Mutational analysis of a minibinder designed against a Paracoccus Lrp/AsnC regulator

The target was an Lrp/AsnC family transcriptional regulator from Paracoccus.

Target sequence: MPDATDLRILRQLLADPDASNALLAERAGVTAASLWRRLEKMSETGVISAVQNQIDWRALGWEVQVSLRFTLDKTEPRAFDEFMAAARKVPEVTEIQTFLGSVDLRLSVIARDMAHWQQIYRDRILTLPHVSDSDALMLVSTIKDSQEMAL

Starting minibinder sequence: GREERRRRLIAEMIAYLRQAEGDFYERHRARIEAGEESPEELARKLRRDAKMLADLRGVIIANYRRKLQ

This is the structural model for those sequences.
Amino acid sequence: MPDATDLRILRQLLADPDASNALLAERAGVTAASLWRRLEKMSETGVISAVQNQIDWRALGWEVQVSLRFTLDKTEPRAFDEFMAAARKVPEVTEIQTFLGSVDLRLSVIARDMAHWQQIYRDRILTLPHVSDSDALMLVSTIKDSQEMAL
Amino acid sequence: GREERRRRLIAEMIAYLRQAEGDFYERHRARIEAGEESPEELARKLRRDAKMLADLRGVIIANYRRKLQ
């Protein structure tokens, strides 16, 4: 479990992701060695799941982003396993999430343009197994994407 | 100009909608011709595929509605 010092480090990291490790250590009140060790441990244990730049996919030419929602046939005991195995093979699927509620799974899909989207849909999405219901929402914009909750 | 761009985008949208429908018909035609499924299985799969095609059509329309604004 992260301790109070780890939480201070996380707050400073979220507030200024571009801060050098030296500046981050100073703001969190730890030595550089302690910072390095704590960051490494949080990465190994999964508290920090990824350290990467955010990419605007539309700026790179990925003009279509779709959120797909699925409900599976739950009378099939292998429905979730087989669906997830198939979905994982689709390179353009960037996120797979499961839910408790009216929707069982959600996929985030990116495509370069509408022609590419239709190709992915025809060849990869229509072939997903055990789908009993679906819905598709085109992503227009992301208004807020912050983890700076009060820790 | 603006009217020409609008006309071009509508034509593109219609072309993509036609392609989506063609893909749908090809899947169902091939499945029906294979004749390997019970009427109940075929009906269930056709209903699922029809919903997924409607979803695809909805994304196409949403994309071009945004571009036409």
């Amino acid at each position: 479990m992260p301790d109070a010092t780890d939480l201070r480090i996380l707050r400073q990291l979220l507030a200024d992701p571009d801060a050098s490790n030296a500046l981050l250590a100073e703001r969190a009140g730890v030595t550089a060695a302690s910072l390095w060790r704590r960051l490494e441990k949080m990465s190994e244990t999964g508290v920090i799941s990824a350290v990467q730049n955010q990419i605007d996919w539309r700026a790179l030419g990925w003009e279509v982003q779709v959120s797909l929602r699925f409900t599976l046939d739950k009378t099939e005991p292998r429905a979730f396993d087989e669906f997830m195995a198939a979905a994982r093979k689709v390179p353009e699927v960037t996120e797979i999430q499961t839910f408790l509620g009216s929707v069982d799974l959600r996929l985030s899909v990116i495509a370069r343009d509408m022609a590419h989207w239709q190709q992915i849909y025809r060849d990869r999405i229509l072939t997903l197994p055990h789908v009993s219901d679906s819905d598709a929402l085109m992503l227009v914009s992301t208004i807020k994407d912050s983890q700076e909750m009060a820790l | 100009g603006r009217e020409e761009r609008r006309r071009r985008l509508i034509a593109e949208m219609i072309a993509y909608l036609r392609q989506a429908e063609g893909d749908f018909y090809e899947r169902h035609r091939a499945r029906i011709e294979a004749g390997e499924e019970s009427p109940e299985e075929l009906a269930r799969k056709l209903r699922r595929d029809a919903k997924m095609l409607a979803d695809l059509r909805g994304v196409i329309i949403a994309n071009y509605r945004r571009k036409l604004q």

All structures and binding outcomes described here were predicted in silico, not measured.

1. The first mutation was Asp55→Asn, in helix 2 of the binder. The aspartate hydrogen-bonded to target Ser134 and the Asp135 backbone, and lay against Ala136 and the like-charged Asp135. The variant was predicted to bind worse, so the starting design remained the parent. No reliable pose emerged, leaving the cause uncertain, but removing the negative charge was apparently not enough to improve this site.

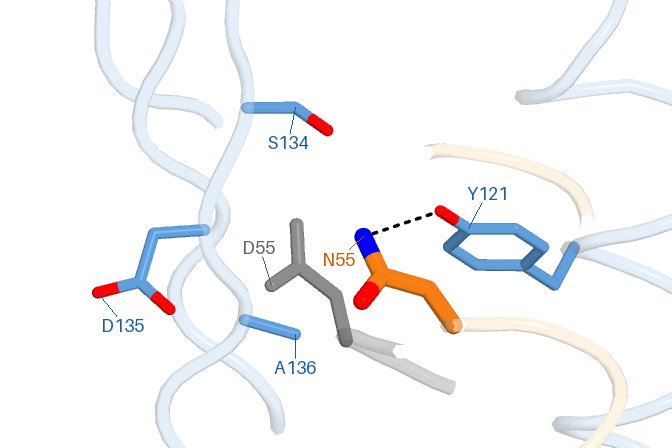
Asp55→Asn, with the old side chain in gray, the new one in orange, and target Tyr121, Ser134, Asp135 and Ala136 in blue. The close-ups each come from a single predicted structure, whose polar contacts are dashed; the text follows the consensus of the predictions, so the two can differ.

2. Ala20→Gly removed a helix 1 methyl group that only grazed target Gln118. The modelled interaction became weaker, and alanine was kept. The binder could not be placed with confidence. So marginal a contact explained little, and glycine's tendency to destabilize helices seemed the likelier cause.

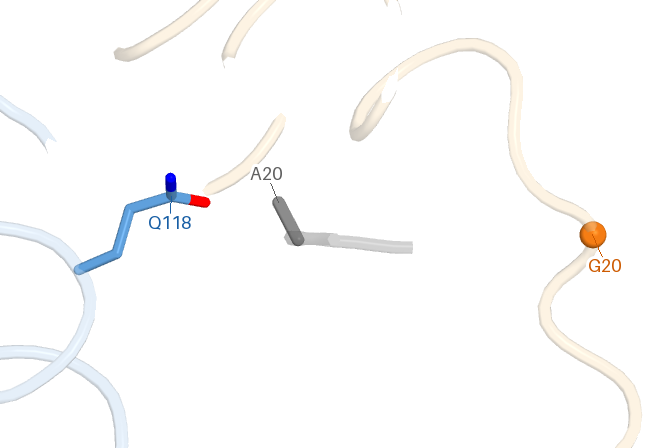
Ala20→Gly beside target Gln118, with the variant superimposed on the parent's pose.

3. Leu56→Met/Ala62→Gly altered helix 2, where the leucine rested on target Trp117 and Tyr121 and the alanine on target Met138. This variant was a poorer predicted binder and was dropped. Its binding mode was unresolved. A more flexible side chain at 56 or a loosened helix at 62 could each have been responsible.

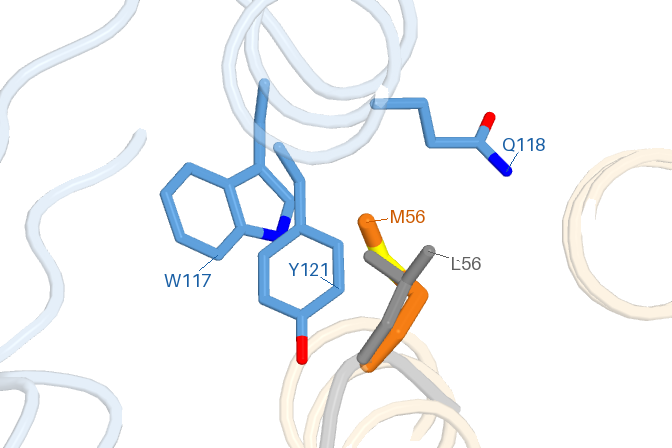
Leu56→Met with target Trp117, Gln118 and Tyr121.

4. Glu37→Asp shortened an acidic residue in a binder loop that made no persistent contact with the target. The design was predicted to bind better and became the parent. Asp37 also stayed off the interface, although binder Phe24 now met target Leu126. The loop may have adjusted how the helices sat, but the contacts gave no direct explanation.

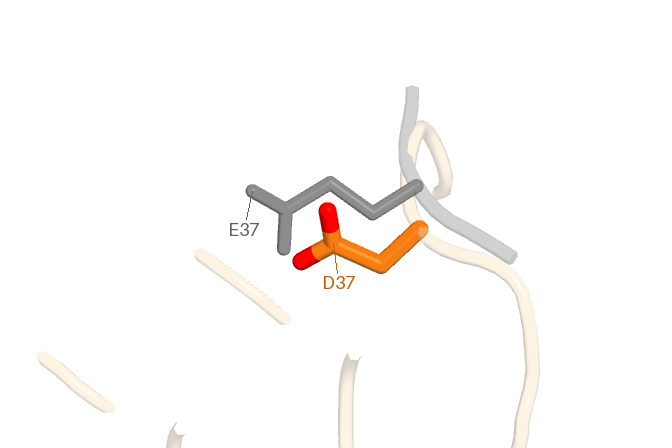
Glu37→Asp, with no target residue near enough to be drawn.

5. Leu56→Asn placed a small amide where the leucine had lain against Trp117 and Tyr121, on a target helix. The modelled interaction grew stronger, and the mutation was carried forward. Asn56 still touched Tyr121 and added hydrogen bonds to target Trp117 and Gln118. These probably outweighed losses elsewhere: a backbone hydrogen bond between binder Tyr16 and target Gln118, and the recent contact of binder Phe24 with target Leu126.

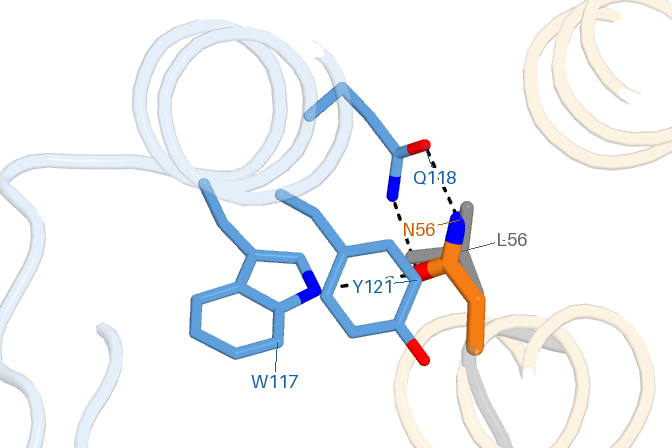
Leu56→Asn with target Trp117, Gln118 and Tyr121.

6. Asn56→Gln added a methylene to the side chain that hydrogen-bonded to target Trp117 and Gln118 and touched Tyr121. The result was a far poorer predicted binder, and asparagine stayed. No dependable pose was obtained. Because the amide itself was conserved, reach was the probable issue, with the longer chain carrying it past its partners.

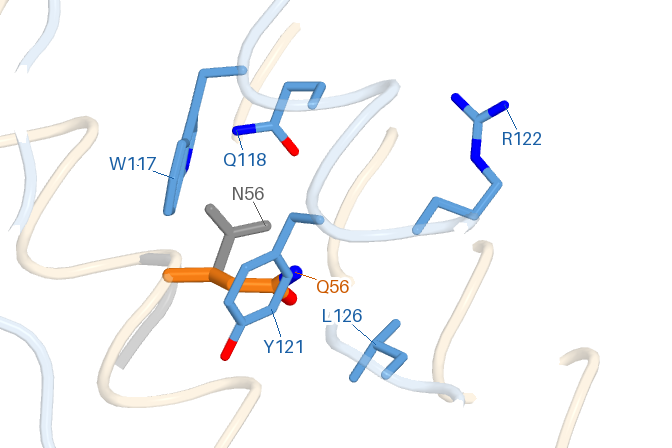
Asn56→Gln overlaid on the parent's pose, with target Trp117, Gln118, Tyr121, Arg122 and Leu126.

7. Arg48→Met substituted an uncharged chain for a helix 2 arginine that leaned on Val131, in a target loop. Predicted binding was much worse, and the parent was retained. The complex could not be modelled with confidence. Since methionine can supply nonpolar contact, the result suggested that the arginine's charged, hydrogen-bonding tip mattered too.

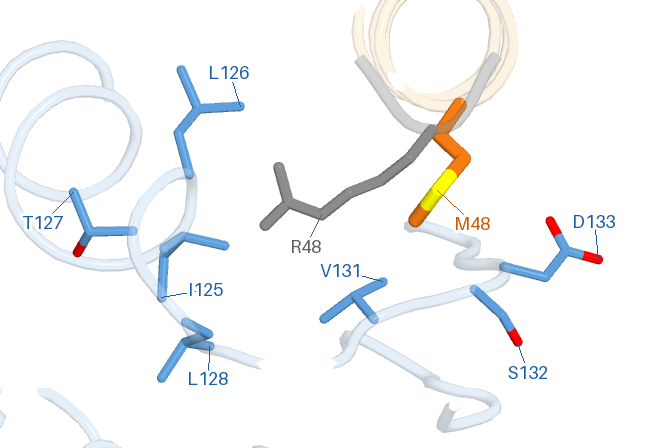
Arg48→Met overlaid on the parent's pose, near target residues including Leu126, Leu128, Val131 and Asp133.

8. Asn63→Tyr introduced an aromatic ring late in helix 2, where the asparagine touched target Met114 and Met138. The variant was a better predicted binder and replaced the parent. Tyr63 kept those contacts, reached target Val64 and hydrogen-bonded to target Glu63, which also gained a salt bridge with binder Lys67. Tyrosine probably suited the site because it could both cover a nonpolar patch and bond at its polar edge.

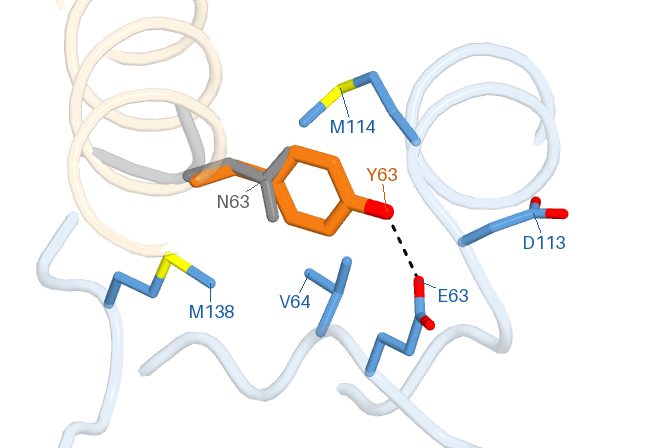
Binder Asn63→Tyr among target Glu63, Val64, Asp113, Met114 and Met138.

9. Asp55→Lys reversed the binder's charge next to target Asp135, replacing the residue that hydrogen-bonded to Ser134 and the Asp135 backbone. The modelled interaction weakened, and the mutation was discarded. Lys55 did form a salt bridge with Asp135, but the aspartate's hydrogen bonds vanished, as did the bond from binder Lys51 to the target Ser134 backbone. The ion pair apparently could not compensate, even with a new bond from binder Arg27 to the target Leu126 backbone and contact between binder Val59 and target Ala136.

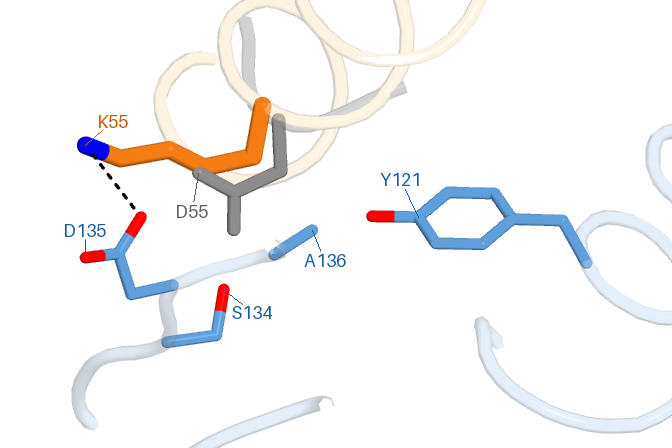
Asp55→Lys with target Tyr121, Ser134, Asp135 and Ala136.

10. Asp55→Arg put a bulkier cation in place of the same aspartate, against the target strand spanning Ser134 to Ala136. This design was predicted to bind far worse and was not kept. Arg55 paired with target Asp135 and hydrogen-bonded to the Ser134 backbone, while binder Lys51 exchanged its own bond to that backbone for a salt bridge with target Asp133. These contacts did not explain so large a decline, although confining a long, charged group here may have been costly.

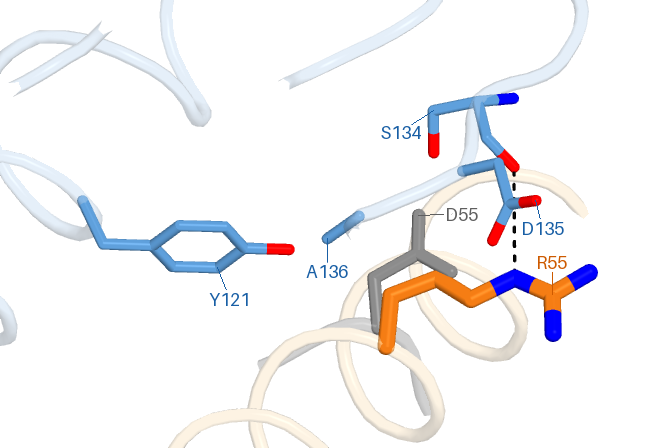
Asp55→Arg with target Tyr121, Ser134, Asp135 and Ala136.

11. Arg48→Lys/Asn56→Ser shortened both the residue lying on target Val131 and the one hydrogen-bonded to target Trp117 and Gln118. The modelled interaction became much weaker, and neither mutation was retained. Lys48 still met Val131 and Ser56 touched target Tyr121, but the hydrogen bonds at 56 were gone and binder Met52 no longer packed against Tyr121. Serine was plausibly too short, though its effect could not be separated from that of the lysine.

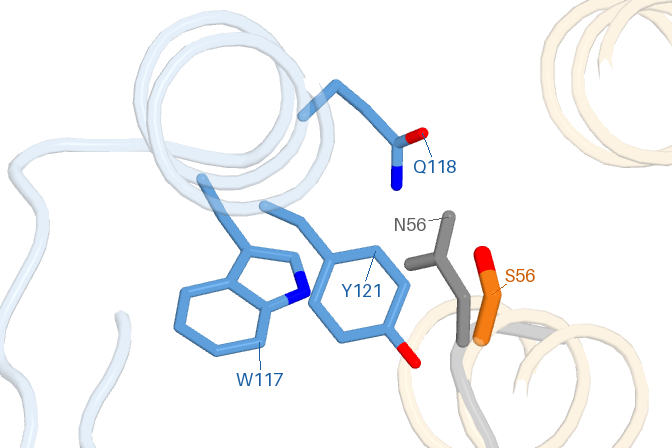
Asn56→Ser with target Trp117, Gln118 and Tyr121.

12. Met52→Ser truncated a helix 2 side chain nestled against target Tyr121, Ile125 and Leu126. The variant was predicted to bind worse, so methionine remained. Ser52 preserved only the backbone hydrogen bond with Tyr121, and binder Arg27 lost contact with target Leu126. The small polar residue probably left this hydrophobic surface poorly covered.

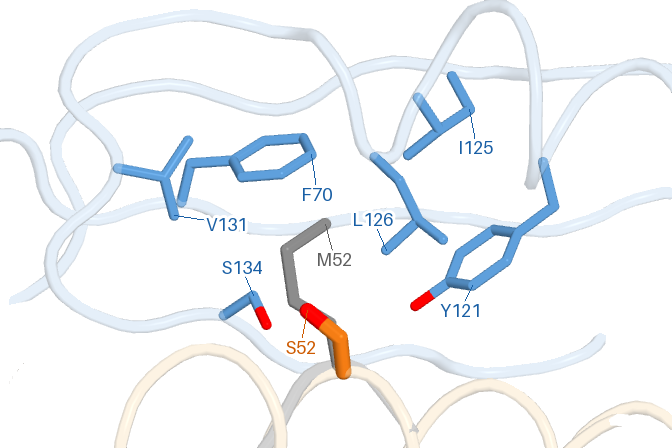
Met52→Ser with target Phe70, Tyr121, Ile125, Leu126, Val131 and Ser134.

13. Tyr64→Gln replaced a helix 2 ring that rested on target Met114. It gave a poorer predicted binder, and the parent stood. Gln64 made no lasting target contact, and binder Tyr16 ceased to pack against target Gln118. The ring likely helped to enclose Met114 in a way that a flexible amide could not.

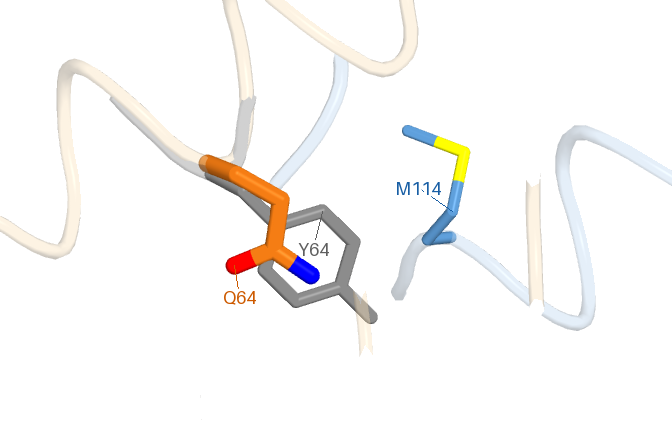
Binder Tyr64→Gln beside target Met114.

14. Asp23→Gln/Asp55→Leu neutralized an aspartate in each binder helix. Asp23 formed a salt bridge with target Arg122, while Asp55 hydrogen-bonded to target Ser134 and the Asp135 backbone. The modelled interaction strengthened, and both mutations were adopted. Gln23 merely brushed Arg122, whereas Leu55 lay along target Ser134, Asp135 and Ala136 and extended to Leu68, Trp117 and Tyr121. Binder Arg48 gained hydrogen bonds to the backbones of target Leu126 and Leu128, and binder Lys51 settled against target Asp133 while losing its bond to Ser134. Binder Tyr16 and Ile60 lost contact with target Ala115 and Gln118, respectively. Hydrophobic burial of Leu55 was a plausible source of the gain, but neither mutation was tested alone.

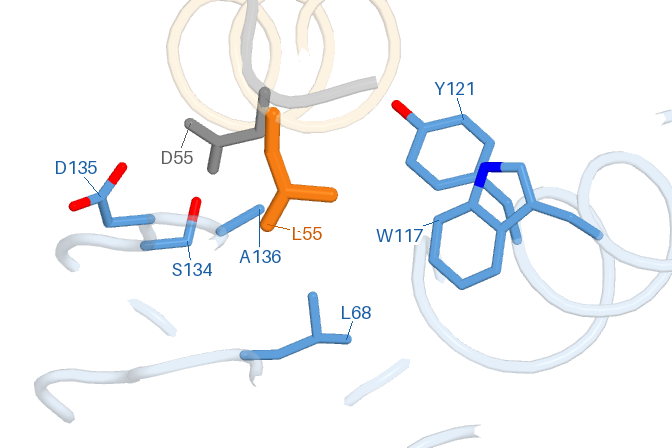
Asp55→Leu with target Leu68, Trp117, Tyr121, Ser134, Asp135 and Ala136.

15. Asn56→Tyr exchanged the amide that hydrogen-bonded to target Trp117 and Gln118 for an aromatic ring. Predicted binding was far worse, and Asn56 was kept. Tyr56 touched both residues and target Tyr121 but formed no hydrogen bonds with them. Binder Gln19 picked up a bond to Gln118, while binder Leu55 lost contact with Tyr121. The ring seemed to sacrifice specific polar contacts and crowd its neighbour.

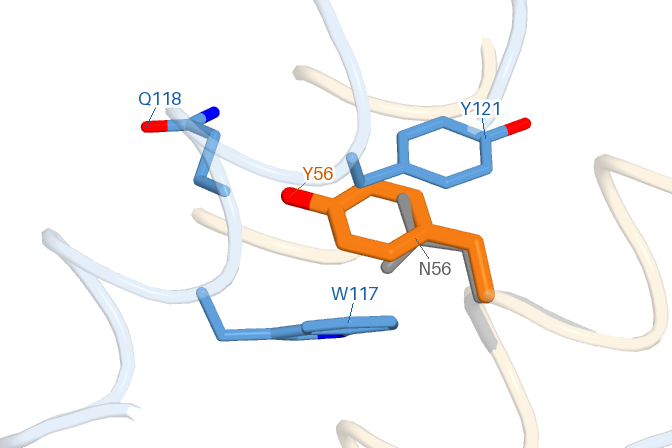
Asn56→Tyr with target Trp117, Gln118 and Tyr121.

16. Lys51→Tyr/Leu53→Met changed a helix 2 lysine that lay against target Asp133 in a salt bridge, together with a leucine that scarcely reached target Tyr121. The double mutant was a poorer predicted binder and was set aside. Tyr51 contacted target Ser132 and Asp133 and made a backbone hydrogen bond with Ser134, while Met53 remained peripheral. Binder Leu55 gained contact with target Phe70, but binder Met52 parted from target Val131. Loss of the salt bridge may have contributed, although an effect of Met53 could not be excluded.

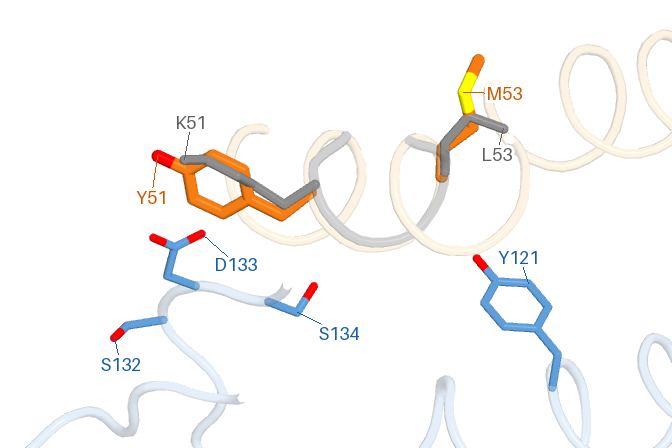
Lys51→Tyr/Leu53→Met with target Tyr121, Ser132, Asp133 and Ser134.

17. Lys51→Arg conserved the positive charge paired with target Asp133. Predicted binding was essentially unchanged, and the parent kept its lysine. Arg51 maintained the salt bridge and added a hydrogen bond to the target Ser134 backbone. The extra bond brought no evident benefit, suggesting that either cation could serve here.

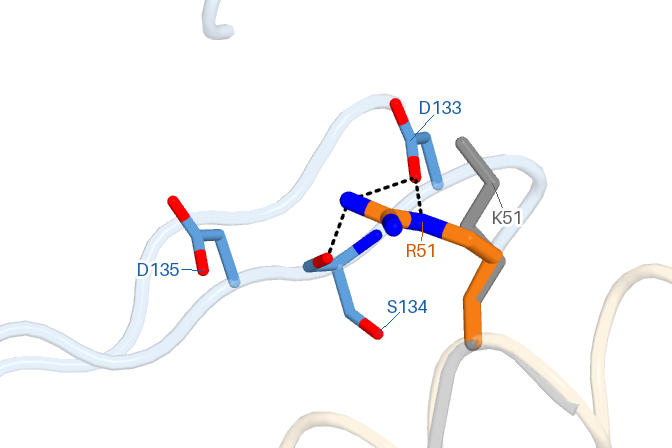
Lys51→Arg with target Asp133, Ser134 and Asp135.

The best design overall came from trial 14 and carried Asp23→Gln/Glu37→Asp/Asp55→Leu/Leu56→Asn/Asn63→Tyr. It was predicted to bind far better than the starting design, and its interface was modelled with confidence.

Final sequence: GREERRRRLIAEMIAYLRQAEGQFYERHRARIEAGEDSPEELARKLRRDAKMLALNRGVIIAYYRRKLQ

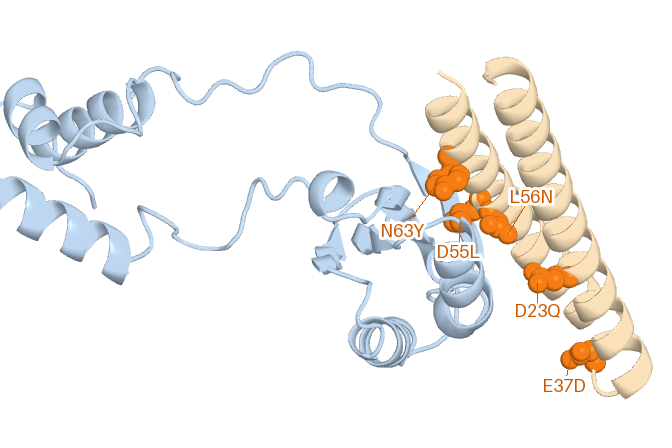
The final complex, with the target in pale blue, the binder in pale orange and the side chains that differ from the start as orange spheres.

The predictions favored an interface carried mainly by binder helix 2, with nonpolar side chains along its middle. Met52 covered target Phe70, Tyr121, Leu126 and Val131, Leu55 reached target Leu68, Trp117 and Tyr121, and Val59 met target Val66 and Trp117. Within this hydrophobic stretch, position 56 was best served by asparagine, whose short amide hydrogen-bonded to target Trp117 and Gln118. Tyrosines were favored at 63 and 64, where they joined binder Tyr16 and Ile60 around target Met114. Basic residues flanked this core: Arg48 bonded to the backbone of a target loop, lysine or arginine at 51 paired with target Asp133, and Lys67 paired with target Glu63.

The predictions argued against a cation at binder position 55, despite the nearby target Asp135, and against asparagine there. They also disfavored glutamine or tyrosine at 56, methionine at 48, smaller polar residues at 52 and 64, and glycine at helical position 20. Overall, they favored nonpolar packing and well-placed hydrogen bonds in the middle of the site, with charge pairs kept toward its edges.